# Side chain by side chain: a minibinder for a KNR4-like protein

The target was a KNR4-like protein from Ruminococcus, annotated as a cell wall assembly/cell proliferation coordinating protein. Its site spanned helices, strands and loops, with a mix of acidic, aromatic and aliphatic side chains and a short run of glycines.

Target sequence: MEIFDRFEFAEPYRGEPIEDVGGVLLPEDYLAFMHEHDGGEGEVCGTYLVLFPLEDLKMVTDNYDAAELLPGCVIIGGDGGGELYGVDENGRYFNVPAMIDRKDITYLGDSFEAFIKNAAAMWEGDG

The starting design, a helical minibinder of 90 residues: SKLFKRIAKVFYRQAEEFFQSLDHQVRKGIADFERLKRIVRKRFGRVVDLAEEVNEADGGDGEQLEAIKRMKETQEYMLNLVLEEEKLMN

The two are predicted to dock like this:
Amino acid sequence: MEIFDRFEFAEPYRGEPIEDVGGVLLPEDYLAFMHEHDGGEGEVCGTYLVLFPLEDLKMVTDNYDAAELLPGCVIIGGDGGGELYGVDENGRYFNVPAMIDRKDITYLGDSFEAFIKNAAAMWEGDG
Amino acid sequence: SKLFKRIAKVFYRQAEEFFQSLDHQVRKGIADFERLKRIVRKRFGRVVDLAEEVNEADGGDGEQLEAIKRMKETQEYMLNLVLEEEKLMN
């Protein structure tokens, strides 16, 4: 099944190697995707997905005060409408509302593919 | 208060991203208007509710109350915009 059917992929990442943001290691499967497509935006599995460019991750994480509110996490994307996606220091992907409260974290798996499928399933279940 | 200012910052940052994403979705013909309405009502509603809770905990502040009113007006504008775009696309 083609899960990125209407997703607008960005160009390959051409910047300096990035393995971490603020000392939080980024998952290898996420980095593999981002090296071929440094972000993008569009429909994936019937849900809307925004992935921020690697060079923007620190700025976005700081803009949501996530370094303070979710220590050990990096914000990597969102749904275009108030939900953020991130990764923690243990390689787990998650969703959290943009008004960050740790108790509202929903874990979406420990692989990029699982993250995409679980994010889509969440919206089908009325989010 | 510092917490209140953070809530307001997040509200408007998210609103800015919402407008950009709505514009993109409408232009590409991929808007899910039911999802967009839920986002405005539930997600932005929670942020406003939190702002009210923090203002109450701060002992009530006229400037914060006015800021809450502006957030509610922005939320209403967002919903009306989604409804308008839905009518145009249907």

Every structure here was computed, and every binding outcome was judged from those models rather than measured. Each candidate made one substitution in the current lead, meaning the best design so far, and was compared with it. The first lead was the starting design, which had no reliable placement on the target.

## 1. p.Val10Phe

This candidate replaced Val10, in the binder's first helix, with a much larger aromatic residue. With the lead's placement unsettled, valine had no assignable contacts. The p.Val10Phe change was predicted to hurt binding. The candidate could not be placed reliably either, so the models offered no structural explanation.

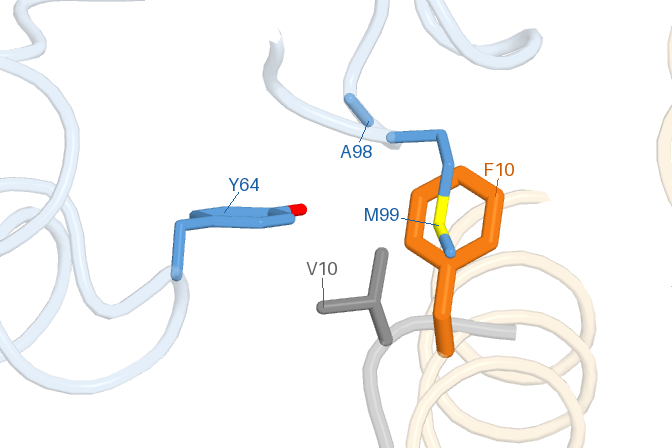
Binder p.Val10Phe, with the old side chain in gray, the new one in orange, and target Tyr64, Ala98 and Met99 in blue. In every panel, a dashed line is a polar contact in that particular model; the text follows the consensus of the predictions, so the two can differ.

## 2. p.Ile39Tyr

In the binder's second helix, Ile39, also without assignable contacts, became a bulkier tyrosine. Predicted binding with p.Ile39Tyr worsened. The binder's position remained uncertain, leaving no contacts to interpret, and the starting design stayed the lead.

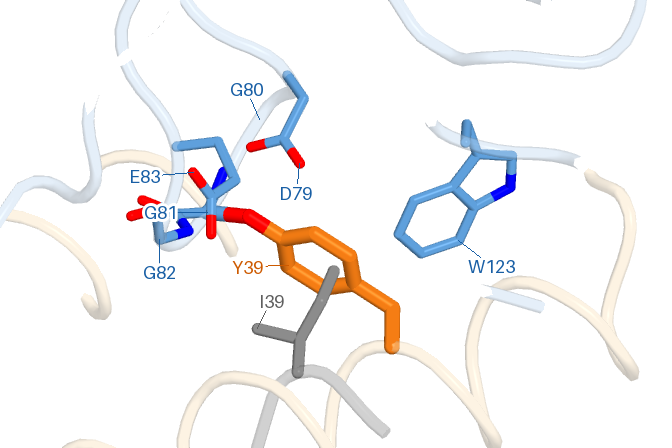
Binder p.Ile39Tyr, shown with the target's Asp79 to Glu83 stretch and Trp123.

## 3. p.Arg13Leu

Leucine replaced the long, positively charged Arg13 in the binder's first helix, where no target partner could yet be assigned. In the models, p.Arg13Leu improved binding greatly.

The binder now took up a well-defined position, with Leu13 resting against target Asn63 and Tyr64. A compact hydrophobic side chain probably suited the tyrosine's surface better than arginine, whose charge is costly to remove from water. This candidate became the current lead.

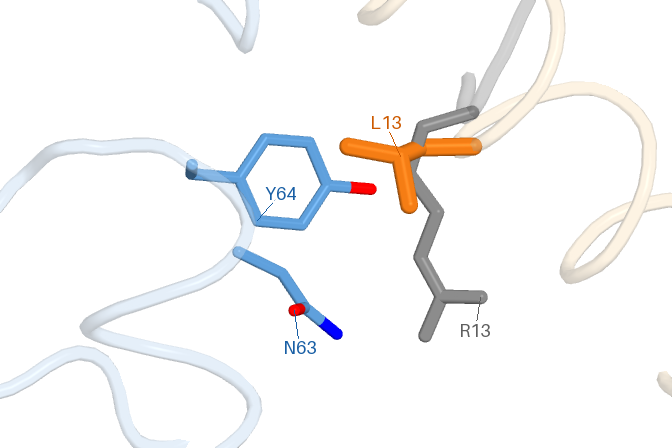
Binder p.Arg13Leu, shown with target Asn63 and Tyr64.

## 4. p.Gln25Val

Binder Gln25, late in the first helix, lay against target Tyr48 and was changed to valine. The short version for p.Gln25Val: likely no change in predicted binding.

Valine kept that contact. Binder Ser21 also reached target Tyr48, while binder Ile30 lost touch with the target's Arg6. The tyrosine seemed to accept either a polar or a nonpolar neighbor here, and the lead kept Gln25.

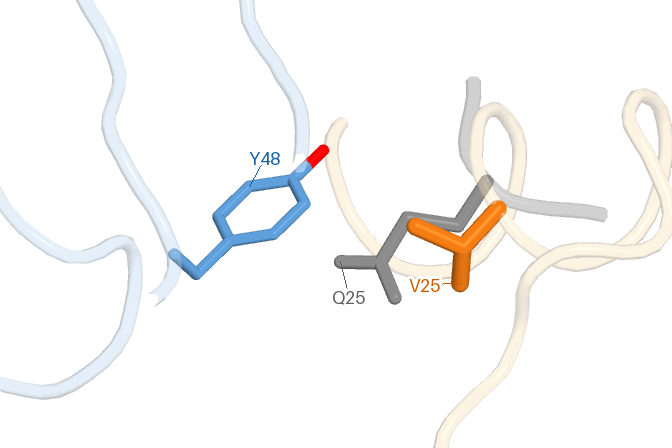
Binder p.Gln25Val, shown with target Tyr48.

## 5. p.Val10Phe

Phenylalanine again replaced binder Val10, this time in the lead carrying Leu13, where the valine nestled against target Ala98 and Met99. The change was predicted to hurt binding severely.

The binder no longer had a dependable position on the target. A plausible reading is that the ring was too large for the space beside this target loop and kept the first helix from seating.

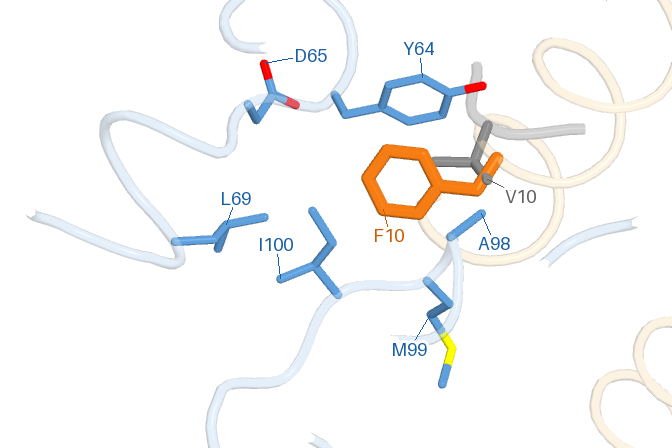
Binder p.Val10Phe, shown with target Tyr64, Asp65, Leu69, Ala98, Met99 and Ile100.

## 6. p.Arg35Leu

Arg35, in the binder's second helix, leaned on target Tyr48 and Trp123 and hydrogen-bonded to the backbone of target Asp79. With leucine in its place, modelled binding worsened.

Leu35 retained only the Trp123 contact. Binder Ser21 gained contact with target Tyr48, but binder Arg43 lost its hydrogen bond to the backbone of target Gly81. The branched leucine may have sat awkwardly and disturbed the neighboring fit along this loop.

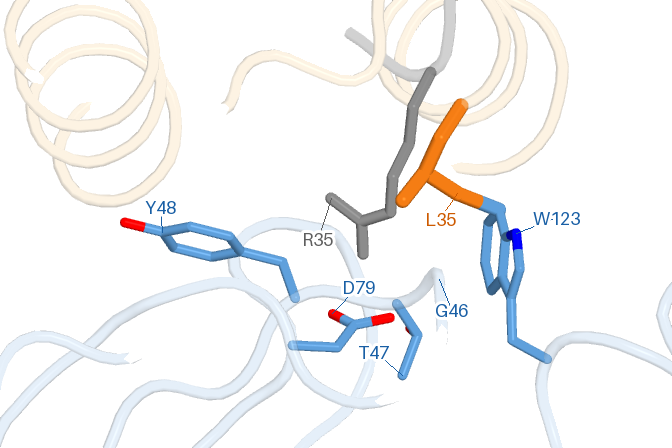
Binder p.Arg35Leu, shown with target residues including Tyr48, Asp79 and Trp123.

## 7. p.Arg6Ala

The binder's Arg6, early in the first helix, was trimmed to alanine. It had formed a salt bridge with target Asp65, hydrogen-bonded to the backbone of target Tyr64 and lain against target Leu69. The substitution weakened predicted binding.

Alanine lost these interactions and only grazed target Met99. Farther away, binder Lys28 lost its salt bridge with target Glu8, and binder Ile30 parted from the target's Arg6. Alanine presumably lacked the reach and charge to secure this end of the helix.

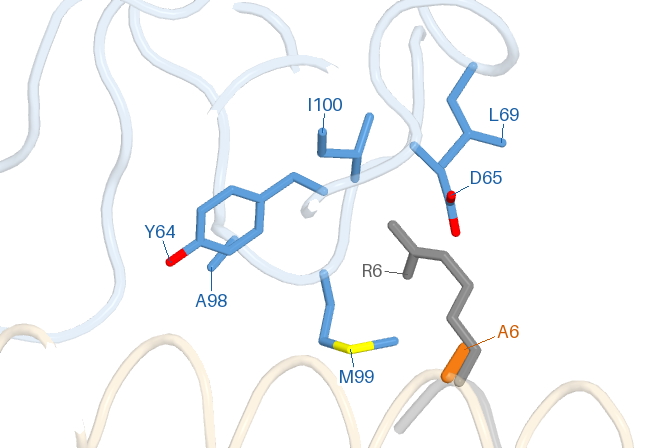
Binder p.Arg6Ala, shown with target residues including Tyr64, Asp65, Leu69 and Met99.

## 8. p.Leu50Tyr

Leu50, in the binder's second helix, touched target Met99 and was exchanged for tyrosine. The short version for p.Leu50Tyr: binding was expected to stay about the same.

Tyrosine met the same methionine, and binder Arg35 gained a salt bridge with target Asp79, without a clear net benefit. The flexible methionine could probably accommodate either side chain. The lead kept Leu50.

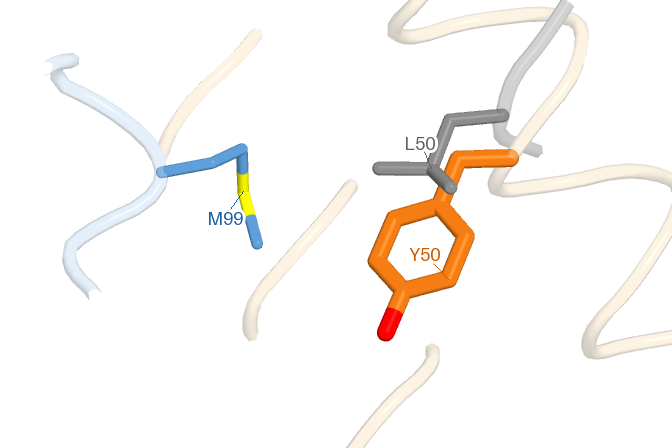
Binder p.Leu50Tyr, shown with target Met99.

## 9. p.Lys9Gln

Binder Lys9, in the first helix, made a salt bridge with target Asp65 and a hydrogen bond to the backbone of target Asn63. Changing it to glutamine was predicted to hurt binding.

The neutral glutamine preserved the hydrogen bond but lost the salt bridge. With no other contacts changing, the missing charge opposite the aspartate was the likely cause.

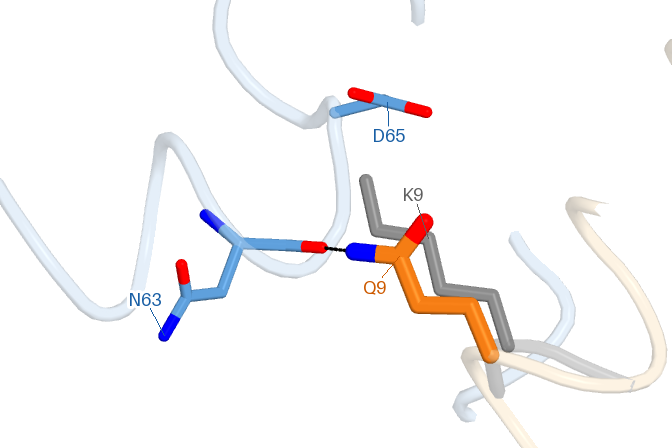
Binder p.Lys9Gln, shown with target Asn63 and Asp65.

## 10. p.Arg6Val

Valine took the place of binder Arg6, which had engaged target Tyr64, Asp65 and Leu69. Computed binding with p.Arg6Val worsened.

Valine only brushed Asp65, and binder Lys9 lost its own salt bridge to that residue. A new contact between binder Arg43 and target Glu83 did not make up the difference. A short hydrophobic group appeared to be a poor partner for this acidic spot.

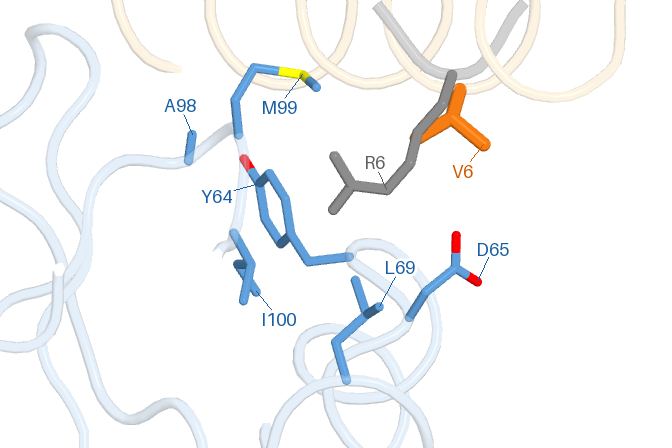
Binder p.Arg6Val, shown with target residues including Tyr64, Asp65 and Leu69.

## 11. p.Lys9Arg

Binder Lys9, the partner of target Asp65 and the Asn63 backbone, became arginine. The substitution had essentially no effect on predicted binding.

Arginine reproduced both the salt bridge and the hydrogen bond. Set beside the glutamine result, this suggested that positive charge mattered more than the exact group carrying it. The lead kept Lys9.

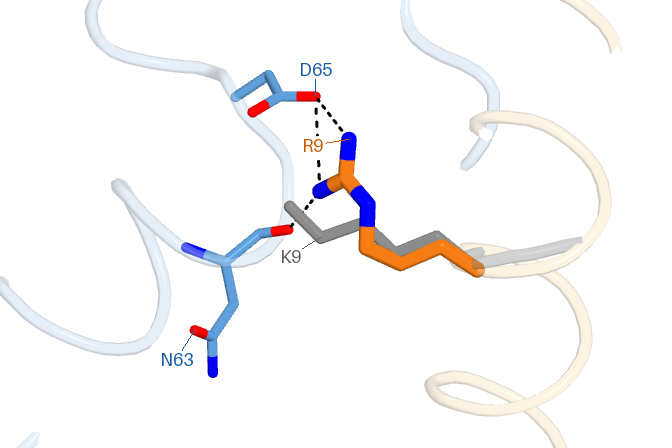
Binder p.Lys9Arg, shown with target Asn63 and Asp65.

## 12. p.Arg6Asp

This candidate reversed the charge of binder Arg6, which had paired with target Asp65 and contacted target Tyr64 and Leu69. The short version for p.Arg6Asp: likely worse binding, by prediction.

Aspartate made only glancing contact with target Met99, although binder Arg38 gained a hydrogen bond to the backbone of target Asp126. Charge repulsion may have contributed, but alanine and valine had also fallen short, so losing arginine's interactions was the simpler explanation.

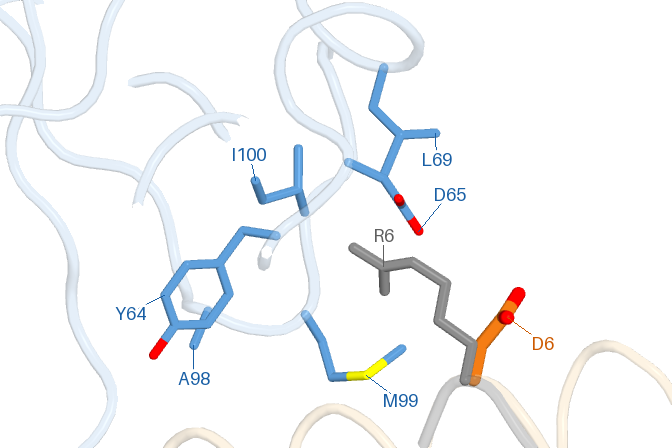
Binder p.Arg6Asp, shown with target residues including Tyr64, Asp65, Leu69 and Met99.

## 13. p.Gln14His

Gln14, in the binder's first helix, sat against target Gly82 and Ala98 and hydrogen-bonded to target Tyr64 and the Gly82 backbone. The change to histidine was predicted to hurt binding.

Histidine stayed against Gly82 and Ala98 but did not form the hydrogen bonds. Its rigid, polar ring may have been left partly buried without partners, with no better fit to compensate.

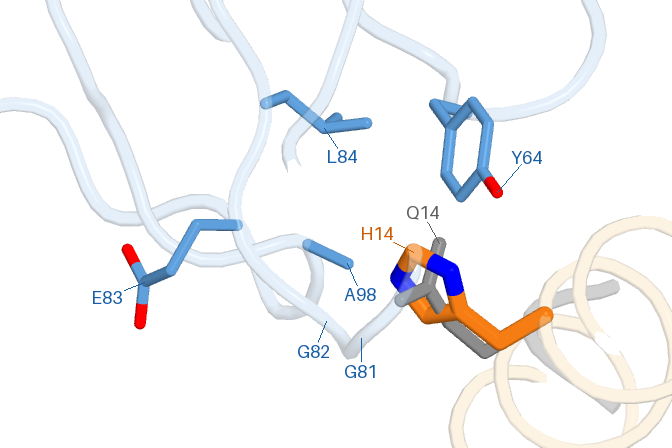
Binder p.Gln14His, shown with target Tyr64, Gly81 to Leu84, and Ala98.

## 14. p.Lys9Tyr

Tyrosine replaced binder Lys9, which had linked to target Asp65 and the backbone of target Asn63. Modelled binding with p.Lys9Tyr worsened.

The salt bridge and hydrogen bond disappeared, leaving a faint contact with Asn63. As with glutamine, an uncharged side chain seemed unable to stand in for a positive one.

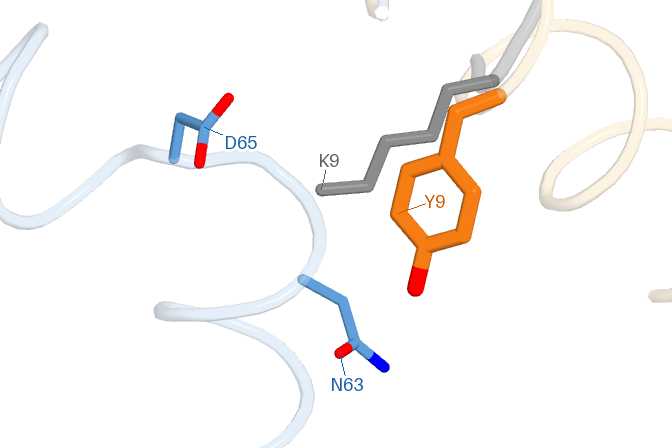
Binder p.Lys9Tyr, shown with target Asn63 and Asp65.

## 15. p.Val10Leu

Binder Val10, which rested on target Ala98 and Met99, grew by one carbon to leucine. In the predictions, p.Val10Leu weakened binding.

Leucine touched those residues and target Tyr64, but binder Gln14 no longer fitted closely against target Gly82, and binder Ile30 lost the target's Arg6. The extra bulk probably nudged the helix, a milder form of the crowding inferred for phenylalanine.

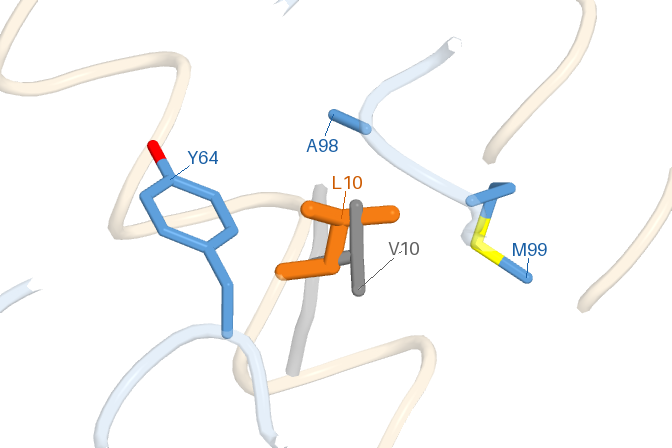
Binder p.Val10Leu, shown with target Tyr64, Ala98 and Met99.

## 16. p.Ile39Val

Binder Ile39 lay against target Gly81 and was shortened to valine. The short version for p.Ile39Val: likely no change in computed binding.

Valine still reached the glycine, suggesting that isoleucine's extra carbon added little against this stretch of backbone. The lead kept Ile39.

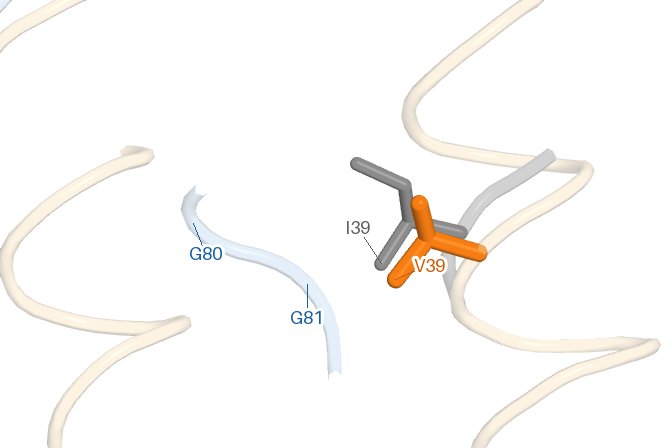
Binder p.Ile39Val, shown with target Gly80 and Gly81.

## 17. p.Arg35Ala

Alanine replaced binder Arg35, which had contacted target Tyr48, Trp123 and the Asp79 backbone. The p.Arg35Ala change was predicted to be neutral for binding.

Alanine made no consistent contact with the target, so arginine's interactions were apparently dispensable. The earlier setback with leucine therefore more likely reflected something leucine introduced, perhaps its shape, than the absence of arginine. The lead kept Arg35.

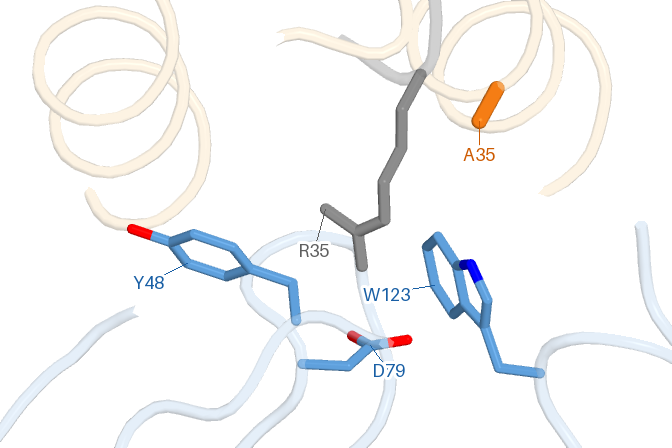
Binder p.Arg35Ala, shown with target Tyr48, Asp79 and Trp123.

## 18. p.Arg38Tyr

Arg38, in the binder's second helix, hydrogen-bonded to the backbone of Gly127, the last residue of the target chain. With tyrosine in its place, predicted binding improved greatly.

Tyr38 gave up that bond and settled against target Trp123. Binder Ser21 and His24 gained contact with target Tyr48, while binder Lys28 lost its close packing with target Glu8. The broad tryptophan ring probably offered a firmer resting place than a chain end, which is often mobile. This candidate, carrying Leu13 and Tyr38, became the current lead.

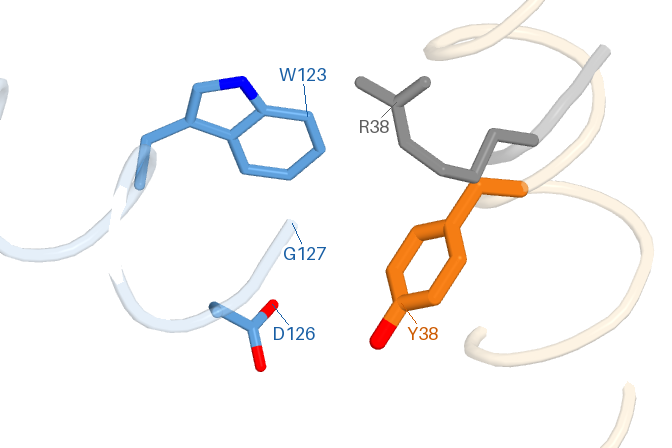
Binder p.Arg38Tyr, shown with target Trp123, Asp126 and Gly127.

## 19. p.Gln14Met

Methionine replaced binder Gln14, which had touched target Gly82 and Ala98 and hydrogen-bonded to target Tyr64 and the Gly82 backbone. In the models, p.Gln14Met improved binding.

Like histidine, methionine kept the packing and lost the hydrogen bonds. Binder Ser21 gained a hydrogen bond to the backbone of target Gly80, and binder Val10 lost a contact it had made with target Tyr64 in the preceding lead. Being flexible and nonpolar, methionine may have filled the space without needing polar partners. The substitution was carried forward.

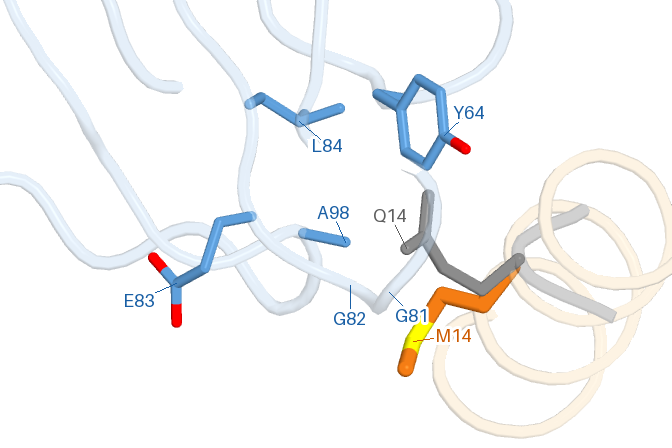
Binder p.Gln14Met, shown with target Tyr64, Gly81 to Leu84, and Ala98.

## What this target wants from a binder

The best design overall was p.Arg13Leu + p.Gln14Met + p.Arg38Tyr, with a confidently modelled interface and far better predicted binding than the start.

Its sequence: SKLFKRIAKVFYLMAEEFFQSLDHQVRKGIADFERLKYIVRKRFGRVVDLAEEVNEADGGDGEQLEAIKRMKETQEYMLNLVLEEEKLMN

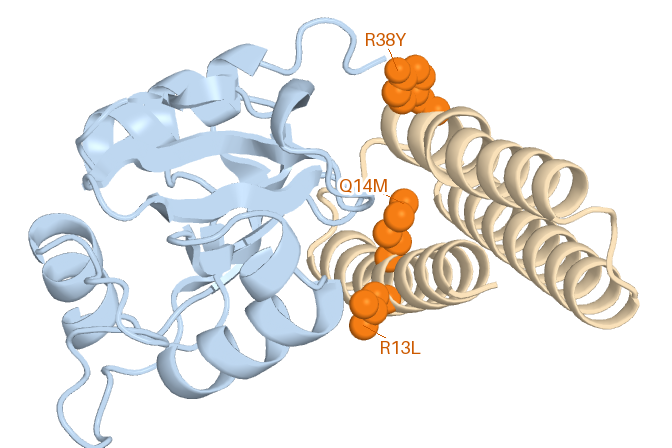
The whole final complex, with the target in pale blue, the binder in pale orange, and binder Leu13, Met14 and Tyr38 as orange spheres.

The predictions favored a hydrophobic center on the binder's first helix: leucine at 13 against target Asn63 and Tyr64, flexible methionine at 14 against target Gly82 and Ala98, and small valine at 10 against target Ala98 and Met99. Next to it, they favored positive charge facing target Asp65, with arginine at binder position 6 and lysine or arginine at 9. On the second helix, they preferred tyrosine at 38 against target Trp123.

Other binder positions allowed some freedom, with valine at 25 or 39, alanine at 35 and tyrosine at 50 each making little predicted difference. The models disfavored short side chains at 6, uncharged ones at 9, larger ones at 10, histidine at 14 and leucine at 35. Tyrosine at 39 also fared worse, though it was tried only before the binder had a settled position on the target.